The target is 2-iminobutanoate/2-iminopropanoate deaminase.

Target sequence: MAGLVRRIINTPNAPKAIGPYNQAIAVGNTLYLSGQIGIDPATSKLVDGISAQTTQALKNIGAVLETQNITYDNVVKTTVLLANISDYGVVNGIYEKFFTSNYPARAAYQAAALPAGALVEIESIAILGNLVNQDSPAL

Starting minibinder sequence: MKVKLILERREGGEVYLIVLDENGKEIMSLNPIVYVNSKEDLEKLAKSLADYYRKKYGEVEVELR

Predicted structure:
Amino acid sequence: MAGLVRRIINTPNAPKAIGPYNQAIAVGNTLYLSGQIGIDPATSKLVDGISAQTTQALKNIGAVLETQNITYDNVVKTTVLLANISDYGVVNGIYEKFFTSNYPARAAYQAAALPAGALVEIESIAILGNLVNQDSPAL
Amino acid sequence: MKVKLILERREGGEVYLIVLDENGKEIMSLNPIVYVNSKEDLEKLAKSLADYYRKKYGEVEVELR
Repeated sequence: MAGLVRRIINTPNAPKAIGPYNQAIAVGNTLYLSGQIGIDPATSKLVDGISAQTTQALKNIGAVLETQNITYDNVVKTTVLLANISDYGVVNGIYEKFFTSNYPARAAYQAAALPAGALVEIESIAILGNLVNQDSPAL
Repeated sequence: MKVKLILERREGGEVYLIVLDENGKEIMSLNPIVYVNSKEDLEKLAKSLADYYRKKYGEVEVELR
């Protein structure tokens, strides 16, 4: 009996996985992305400050999405982890530049610590293929 | 435009956002916007949200519950 195919996604345009994880896994129509922090994949270094780190984390997510020929509009769920709750509004302001309409479902948390001393980490789930967005109200 | 933001912190640390528009209508977030463990963190969140919404609406009032 045939099973579902697990696809392993890795790209040099996002930070390399350096532990027991992959950048993303696809099964069926669903793409599960590892959390991204503000590491520049070209330098392997965390960029400075919450604004730059949020932007870089979102760009890293975008690099993974590009491997599947999808965009931020395909992201349906995010989890935003903050080192400091005081950064909530700044992160919102940058986040909305990438997720501009039909926002993903979202949870946000202040964490005790994030990898590499990061100020923000964003985990996401995307749906592969062409999504049709309905005007409000939606079913 | 002026809006009022009410941050309602519940027993488990869940924070809900209630927005009061210019007509006095309240709309509450469906889920917690974040979790906080202290009054200090609630105040930090409130300041951060006030700054964010002020950029959008100009004038913002915040109440902590």

All structures and binding outcomes described here are computed predictions, not measurements.

What does Ile33Leu/Val34Gly/Ser48Leu, in the binder's third strand and helix, do for a starting sequence with no reliable placement on the target?

Prediction: The design ranks worse. It also lacks a reliable placement, so contacts cannot explain why. The start remains the parent sequence.

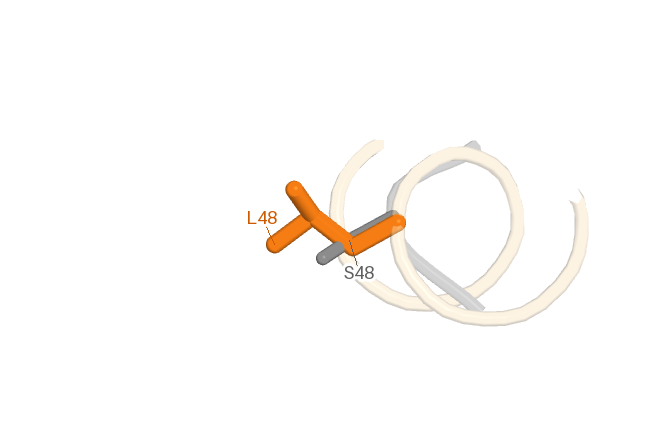
Ser48Leu, with the old binder overlaid on the new pose, old side chain gray and new orange; target residues, blue elsewhere, are too distant to appear. Only one of the repeated predictions is pictured each time, with dashes for its possible hydrogen bonds; some don't hold up in repeat predictions, and the text doesn't count them.

What about Pro32Gly/Ile33Glu/Tyr35Arg, in that strand and the loop before it?

Prediction: This ranks far better and becomes the parent sequence. A defined interface appears, with the backbones of Glu33 and Arg35 hydrogen-bonding to that of target Ala108. Glu33 also packs against target Tyr88 and Arg106, hydrogen-bonding to the first and forming a salt bridge with the second. Gly32 makes no lasting contact, but may free the strand to pair. No single mutation can take the credit.

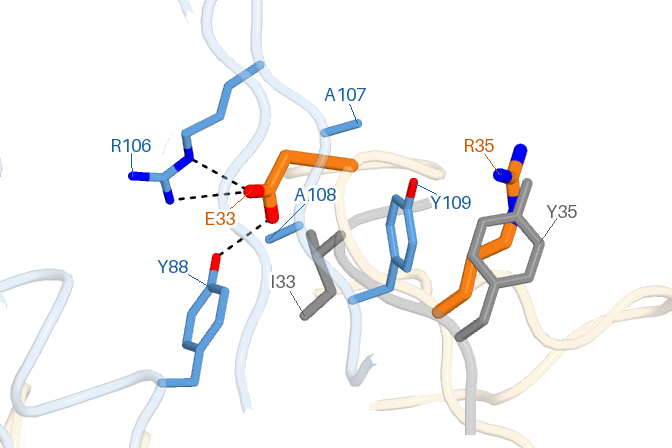
Ile33Glu/Tyr35Arg with target Tyr88, Arg106 and Ala108.

Beside Glu33, binder Val34 rests against target Tyr88 and Ala108, while loop residue Ile27 has no stable contact. How does Ile27Asp/Glu33Ile/Val34Ala fare?

Prediction: It is computed to be unfavorable. Ile33 has only a backbone hydrogen bond to target Tyr88, Ala34 touches only that tyrosine, and Asp27 stays unengaged. Losing the salt bridge and some strand pairing probably contributes.

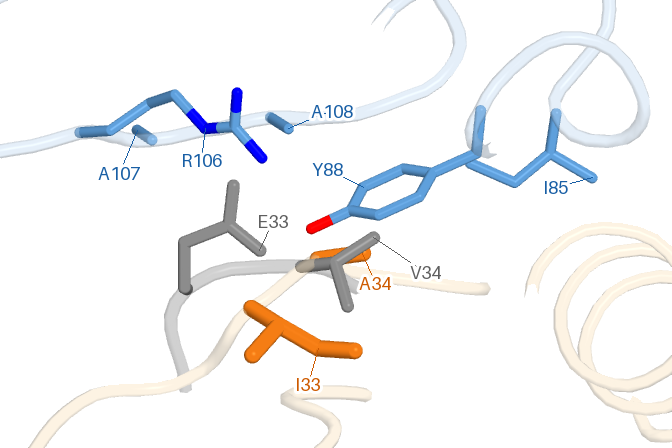
Glu33Ile/Val34Ala with target Tyr88, Arg106 and Ala108.

Leu45, on the binder's helix, contacts target Ile85 and Tyr88; loop residue Glu22 has no regular partner. What follows from Glu22Lys/Glu33Asp/Leu45Ala?

Prediction: The design ranks far worse and cannot be placed reliably. Aspartate keeps the charge with less reach, and alanine may leave a hydrophobic gap.

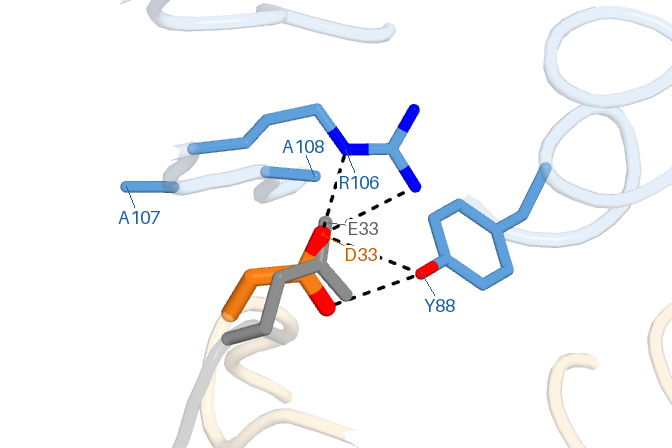
Glu33Asp with target Tyr88, Arg106 and Ala108.

Also on the helix, Asp41 touches target Ile85, and Leu49 touches target Tyr88. Where does Glu33Asp/Asp41Trp/Leu49Met rank?

Prediction: Far worse, with the binding mode uncertain even though Leu45 is intact. The shorter acid, bulky tryptophan or flexible methionine could each disturb the fit.

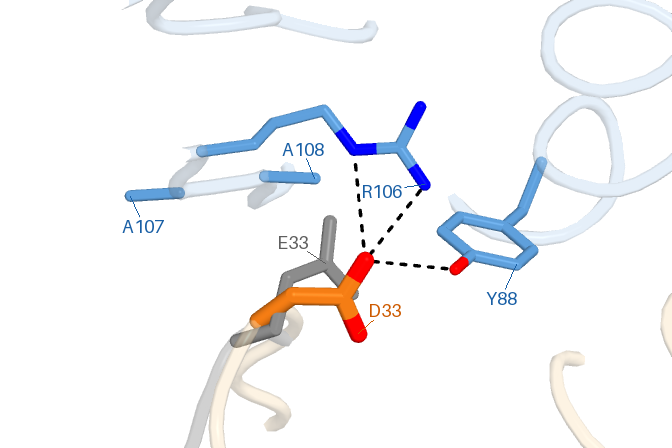
Glu33Asp beside target Tyr88 and Arg106 through Ala108.

Binder Glu33, Val34 and Leu45 all meet target Tyr88. What happens with Glu33Arg/Val34Ile/Leu45Ala?

Prediction: The combination is computed to be strongly unfavorable, leaving no dependable complex. Arg33 may repel target Arg106, while the other mutations may upset packing around the tyrosine.

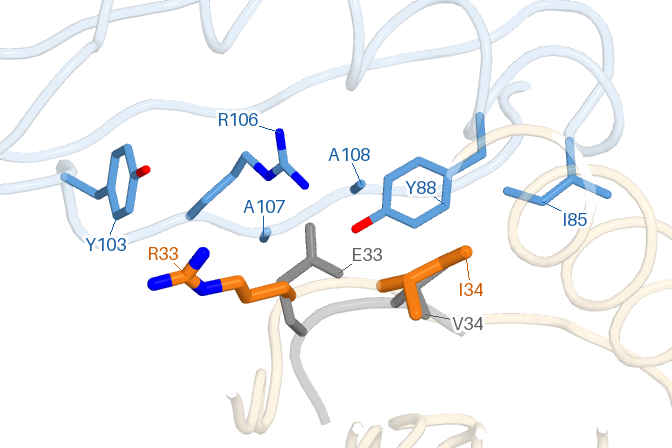
Glu33Arg/Val34Ile with target Ile85, Tyr88 and Arg106.

Farther along the helix, Tyr52 lies over target Gly89, Asn92, Gly93 and Glu96, hydrogen-bonding to the last. What if it changes with two partners of target Ile85, in Asp41Thr/Leu45Lys/Tyr52Leu?

Prediction: This ranks far worse, with no convincing placement. Lysine probably suits the nonpolar patch poorly, and leucine lacks a flat ring to cover the target's glycines.

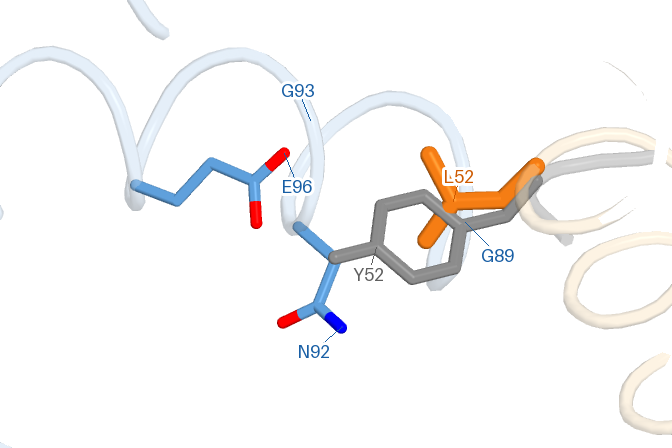
Tyr52Leu, overlaid on the earlier pose, with target Gly89, Asn92, Gly93 and Glu96.

Binder loop residue Asn23 makes no persistent contact. How does Asn23Asp/Glu33Asp/Leu45Ala, which also shortens two partners of target Tyr88, compare?

Prediction: It ranks far worse, and its position is unresolved. Glu33Asp/Leu45Ala has now fared badly alongside two different loop mutations, casting suspicion on the shared pair.

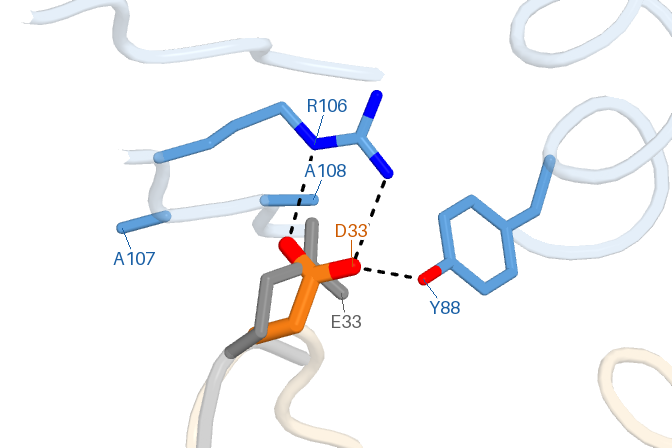
Glu33Asp near target Tyr88, Arg106 and Ala108.

Binder loop residue Leu30 only grazes target Tyr88. What does Leu30Gln/Glu33Leu/Tyr52Phe do, given that it also alters the partners of target Arg106 and Glu96?

Prediction: It is computed to be highly unfavorable, without a trustworthy pose. Removing the Glu33 carboxylate and Tyr52 hydroxyl plausibly costs polar bonds on both strand and helix.

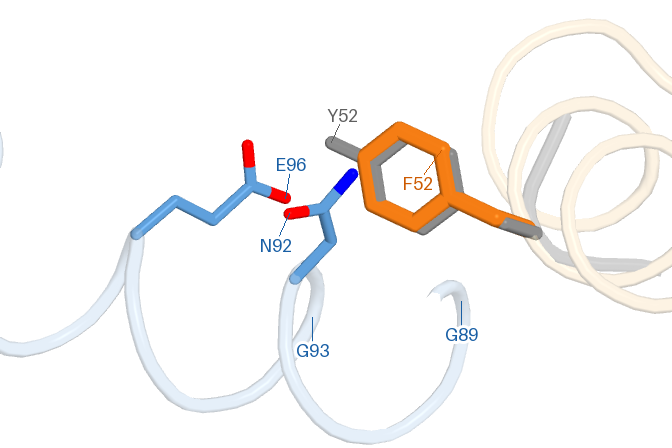
Tyr52Phe with target Gly89, Asn92, Gly93 and Glu96.

Binder Glu33 and Arg35 pair with target Ala108, and Leu49 leans on target Tyr88. What comes of Glu33Arg/Arg35Ile/Leu49Lys?

Prediction: The design ranks far worse and has no clear binding mode. Positive charges near target Arg106 and in place of a packing leucine are possible causes.

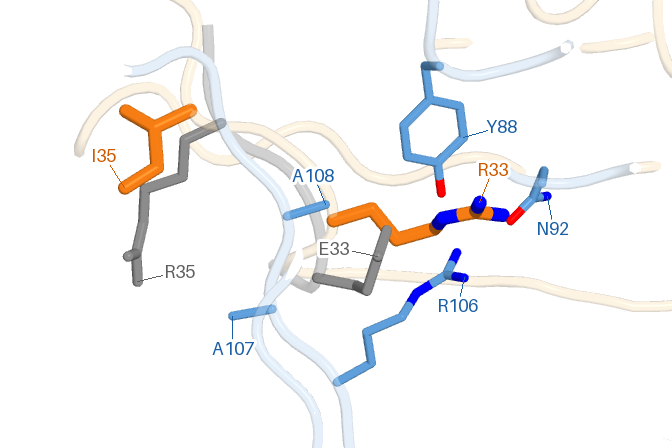
Glu33Arg/Arg35Ile, overlaid on the earlier pose, with target Tyr88, Arg106 and Ala108.

And Glu33Ile/Arg35Tyr/Leu42Tyr, which returns both pairing residues to their starting identities and changes a helix position with no stable contact?

Prediction: This also ranks far worse, with placement uncertain. Gly32 apparently cannot sustain the interface in this background, though Tyr42 may do its own harm.

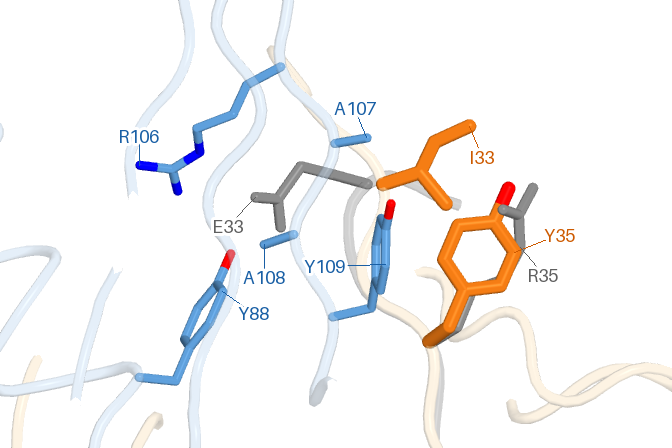
Glu33Ile/Arg35Tyr with target Tyr88 and Arg106 through Tyr109.

What about Glu33Leu/Asp41Trp/Leu45Met, replacing the salt-bridging glutamate and two helix residues that touch target Ile85?

Prediction: The mutations are computed to be very unfavorable, and no reliable complex emerges. Added hydrophobicity seems a poor substitute for matching charge and shape.

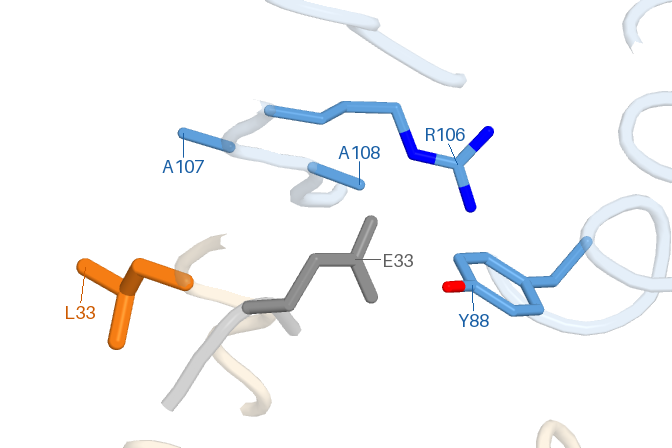
Glu33Leu with target Tyr88, Arg106 and Ala108.

Ile18, in the binder's second strand, and loop residues Met28 and Ser29 make no lasting target contact. How does Ile18Val/Met28Gln/Ser29Thr fare?

Prediction: It ranks far better and becomes the parent sequence. Of the new residues only Thr29 reaches the target, brushing its Tyr103, but binder Leu30 now packs against target Asn92, Tyr95 and Glu96. Glu33 gives up its hydrogen bond to target Tyr88 and its packing on target Tyr88 and Arg106, and pairs with the backbone of target Arg106 and Ala108. The gain looks indirect, perhaps from a reseated loop, and the responsible mutation is unknown.

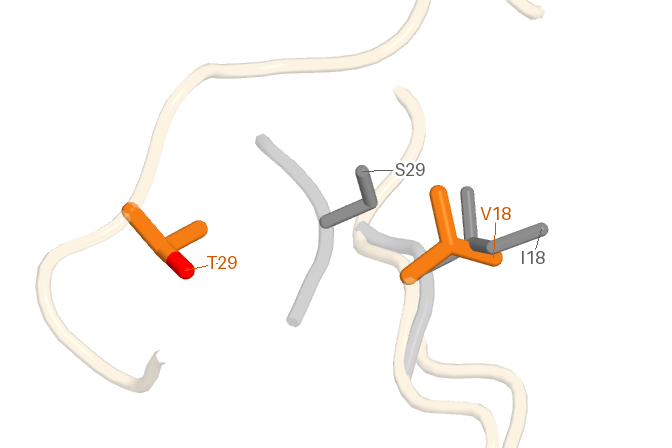
Ile18Val/Ser29Thr, with the old binder overlaid on the new pose and no target residue near enough to draw.

Binder Ser48 hydrogen-bonds to the backbone of target Ser86, Tyr88 and Gly89, and strand residue Val36 touches target Ile85. What if both change along with the paired glutamate, in Glu33Met/Val36Leu/Ser48Asn?

Prediction: The design ranks far worse and loses its defined pose. Larger side chains may not fit where serine and valine approach the target closely.

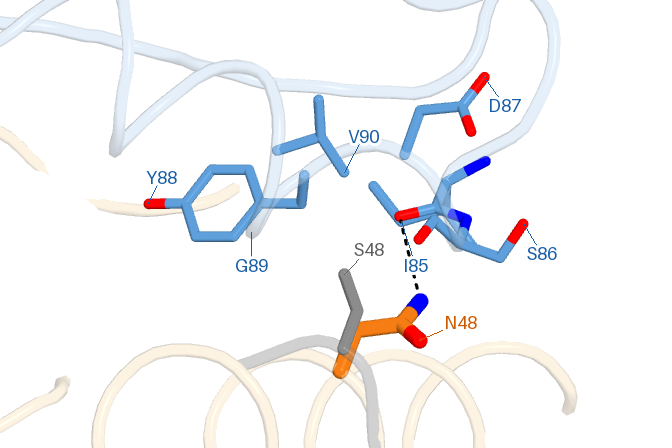
Ser48Asn with target Ile85 through Val90.

Binder Leu30 nestles among target Asn92, Tyr95, Glu96 and Tyr103, while Thr29 and Gly32 skim target Tyr103 and Arg106, respectively. What does Thr29Pro/Leu30Pro/Gly32Leu do?

Prediction: It is computed to be strongly unfavorable. None of the new residues holds a contact, and binder Asn31 loses its hydrogen bonds to target Tyr88 and Asn92. Glu33 regains its bond to target Tyr88 and salt bridge with target Arg106, without rescuing the design. Adding prolines and removing glycine probably distorts the loop.

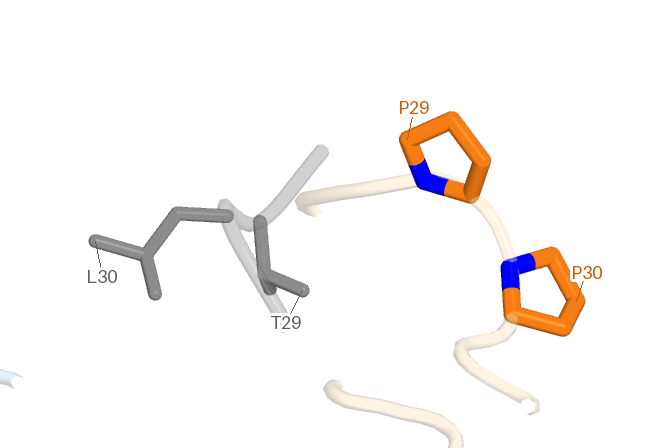
Thr29Pro/Leu30Pro, with the old binder overlaid on the new pose and no target residue near enough to draw.

Binder Asn31 hydrogen-bonds to target Tyr88, Asn92 and Arg106, Arg35 pairs with target Ala108, and Leu45 covers target Ile85 and Tyr88. Where does Asn31Glu/Arg35Met/Leu45Phe rank?

Prediction: Far worse. Phe45 keeps both partners, but Glu31 disengages, Met35 merely grazes target Ala108 and Tyr109, and Leu30 leaves the target helix. Glu33 again recovers its earlier polar bonds. Losing the Asn31 network plausibly unseats the loop, though that mutation is not tested alone.

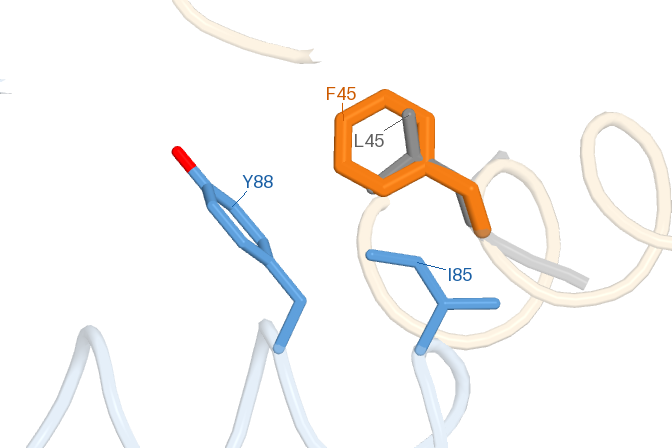
Leu45Phe with target Ile85 and Tyr88.

The best design carries Pro32Gly/Ile33Glu/Tyr35Arg and Ile18Val/Met28Gln/Ser29Thr. It ranks far better than the start, with a confidently predicted interface.

Final sequence: MKVKLILERREGGEVYLVVLDENGKEIQTLNGEVRVNSKEDLEKLAKSLADYYRKKYGEVEVELR

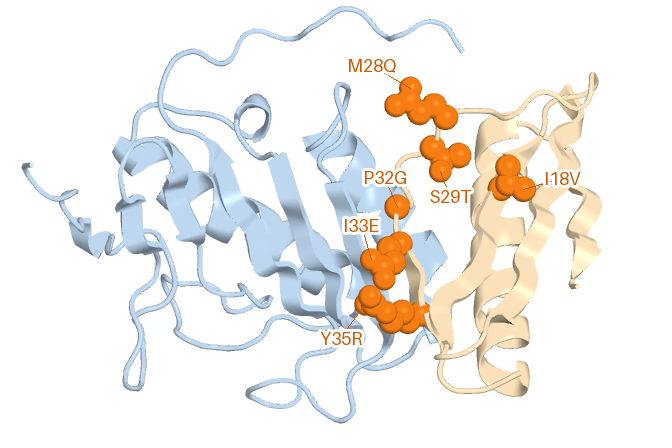
The final complex, target pale blue and binder pale orange, with side chains that differ from the start as orange spheres.

What, then, does this target want? The predictions favor a binder strand that pairs with target Arg106 and Ala108 through positions 33 and 35. Glutamate is preferred at 33, although its final hydrogen bonds use the backbone and every replacement comes with other mutations. In the preceding loop, they favor hydrophobic Leu30, the hydrogen-bonding amide of Asn31 and flexible Gly32.

They also favor aliphatic side chains at binder positions 34, 36, 45 and 49 around target Ile85 and Tyr88, a small hydroxyl at 48, and Tyr52 over the target's glycines, joined by Lys56 in engaging target Glu96. They disfavor combinations that put prolines in the loop, shorten, neutralize or reverse the acid at 33, enlarge Ser48, or introduce gaps or charges into the hydrophobic patch.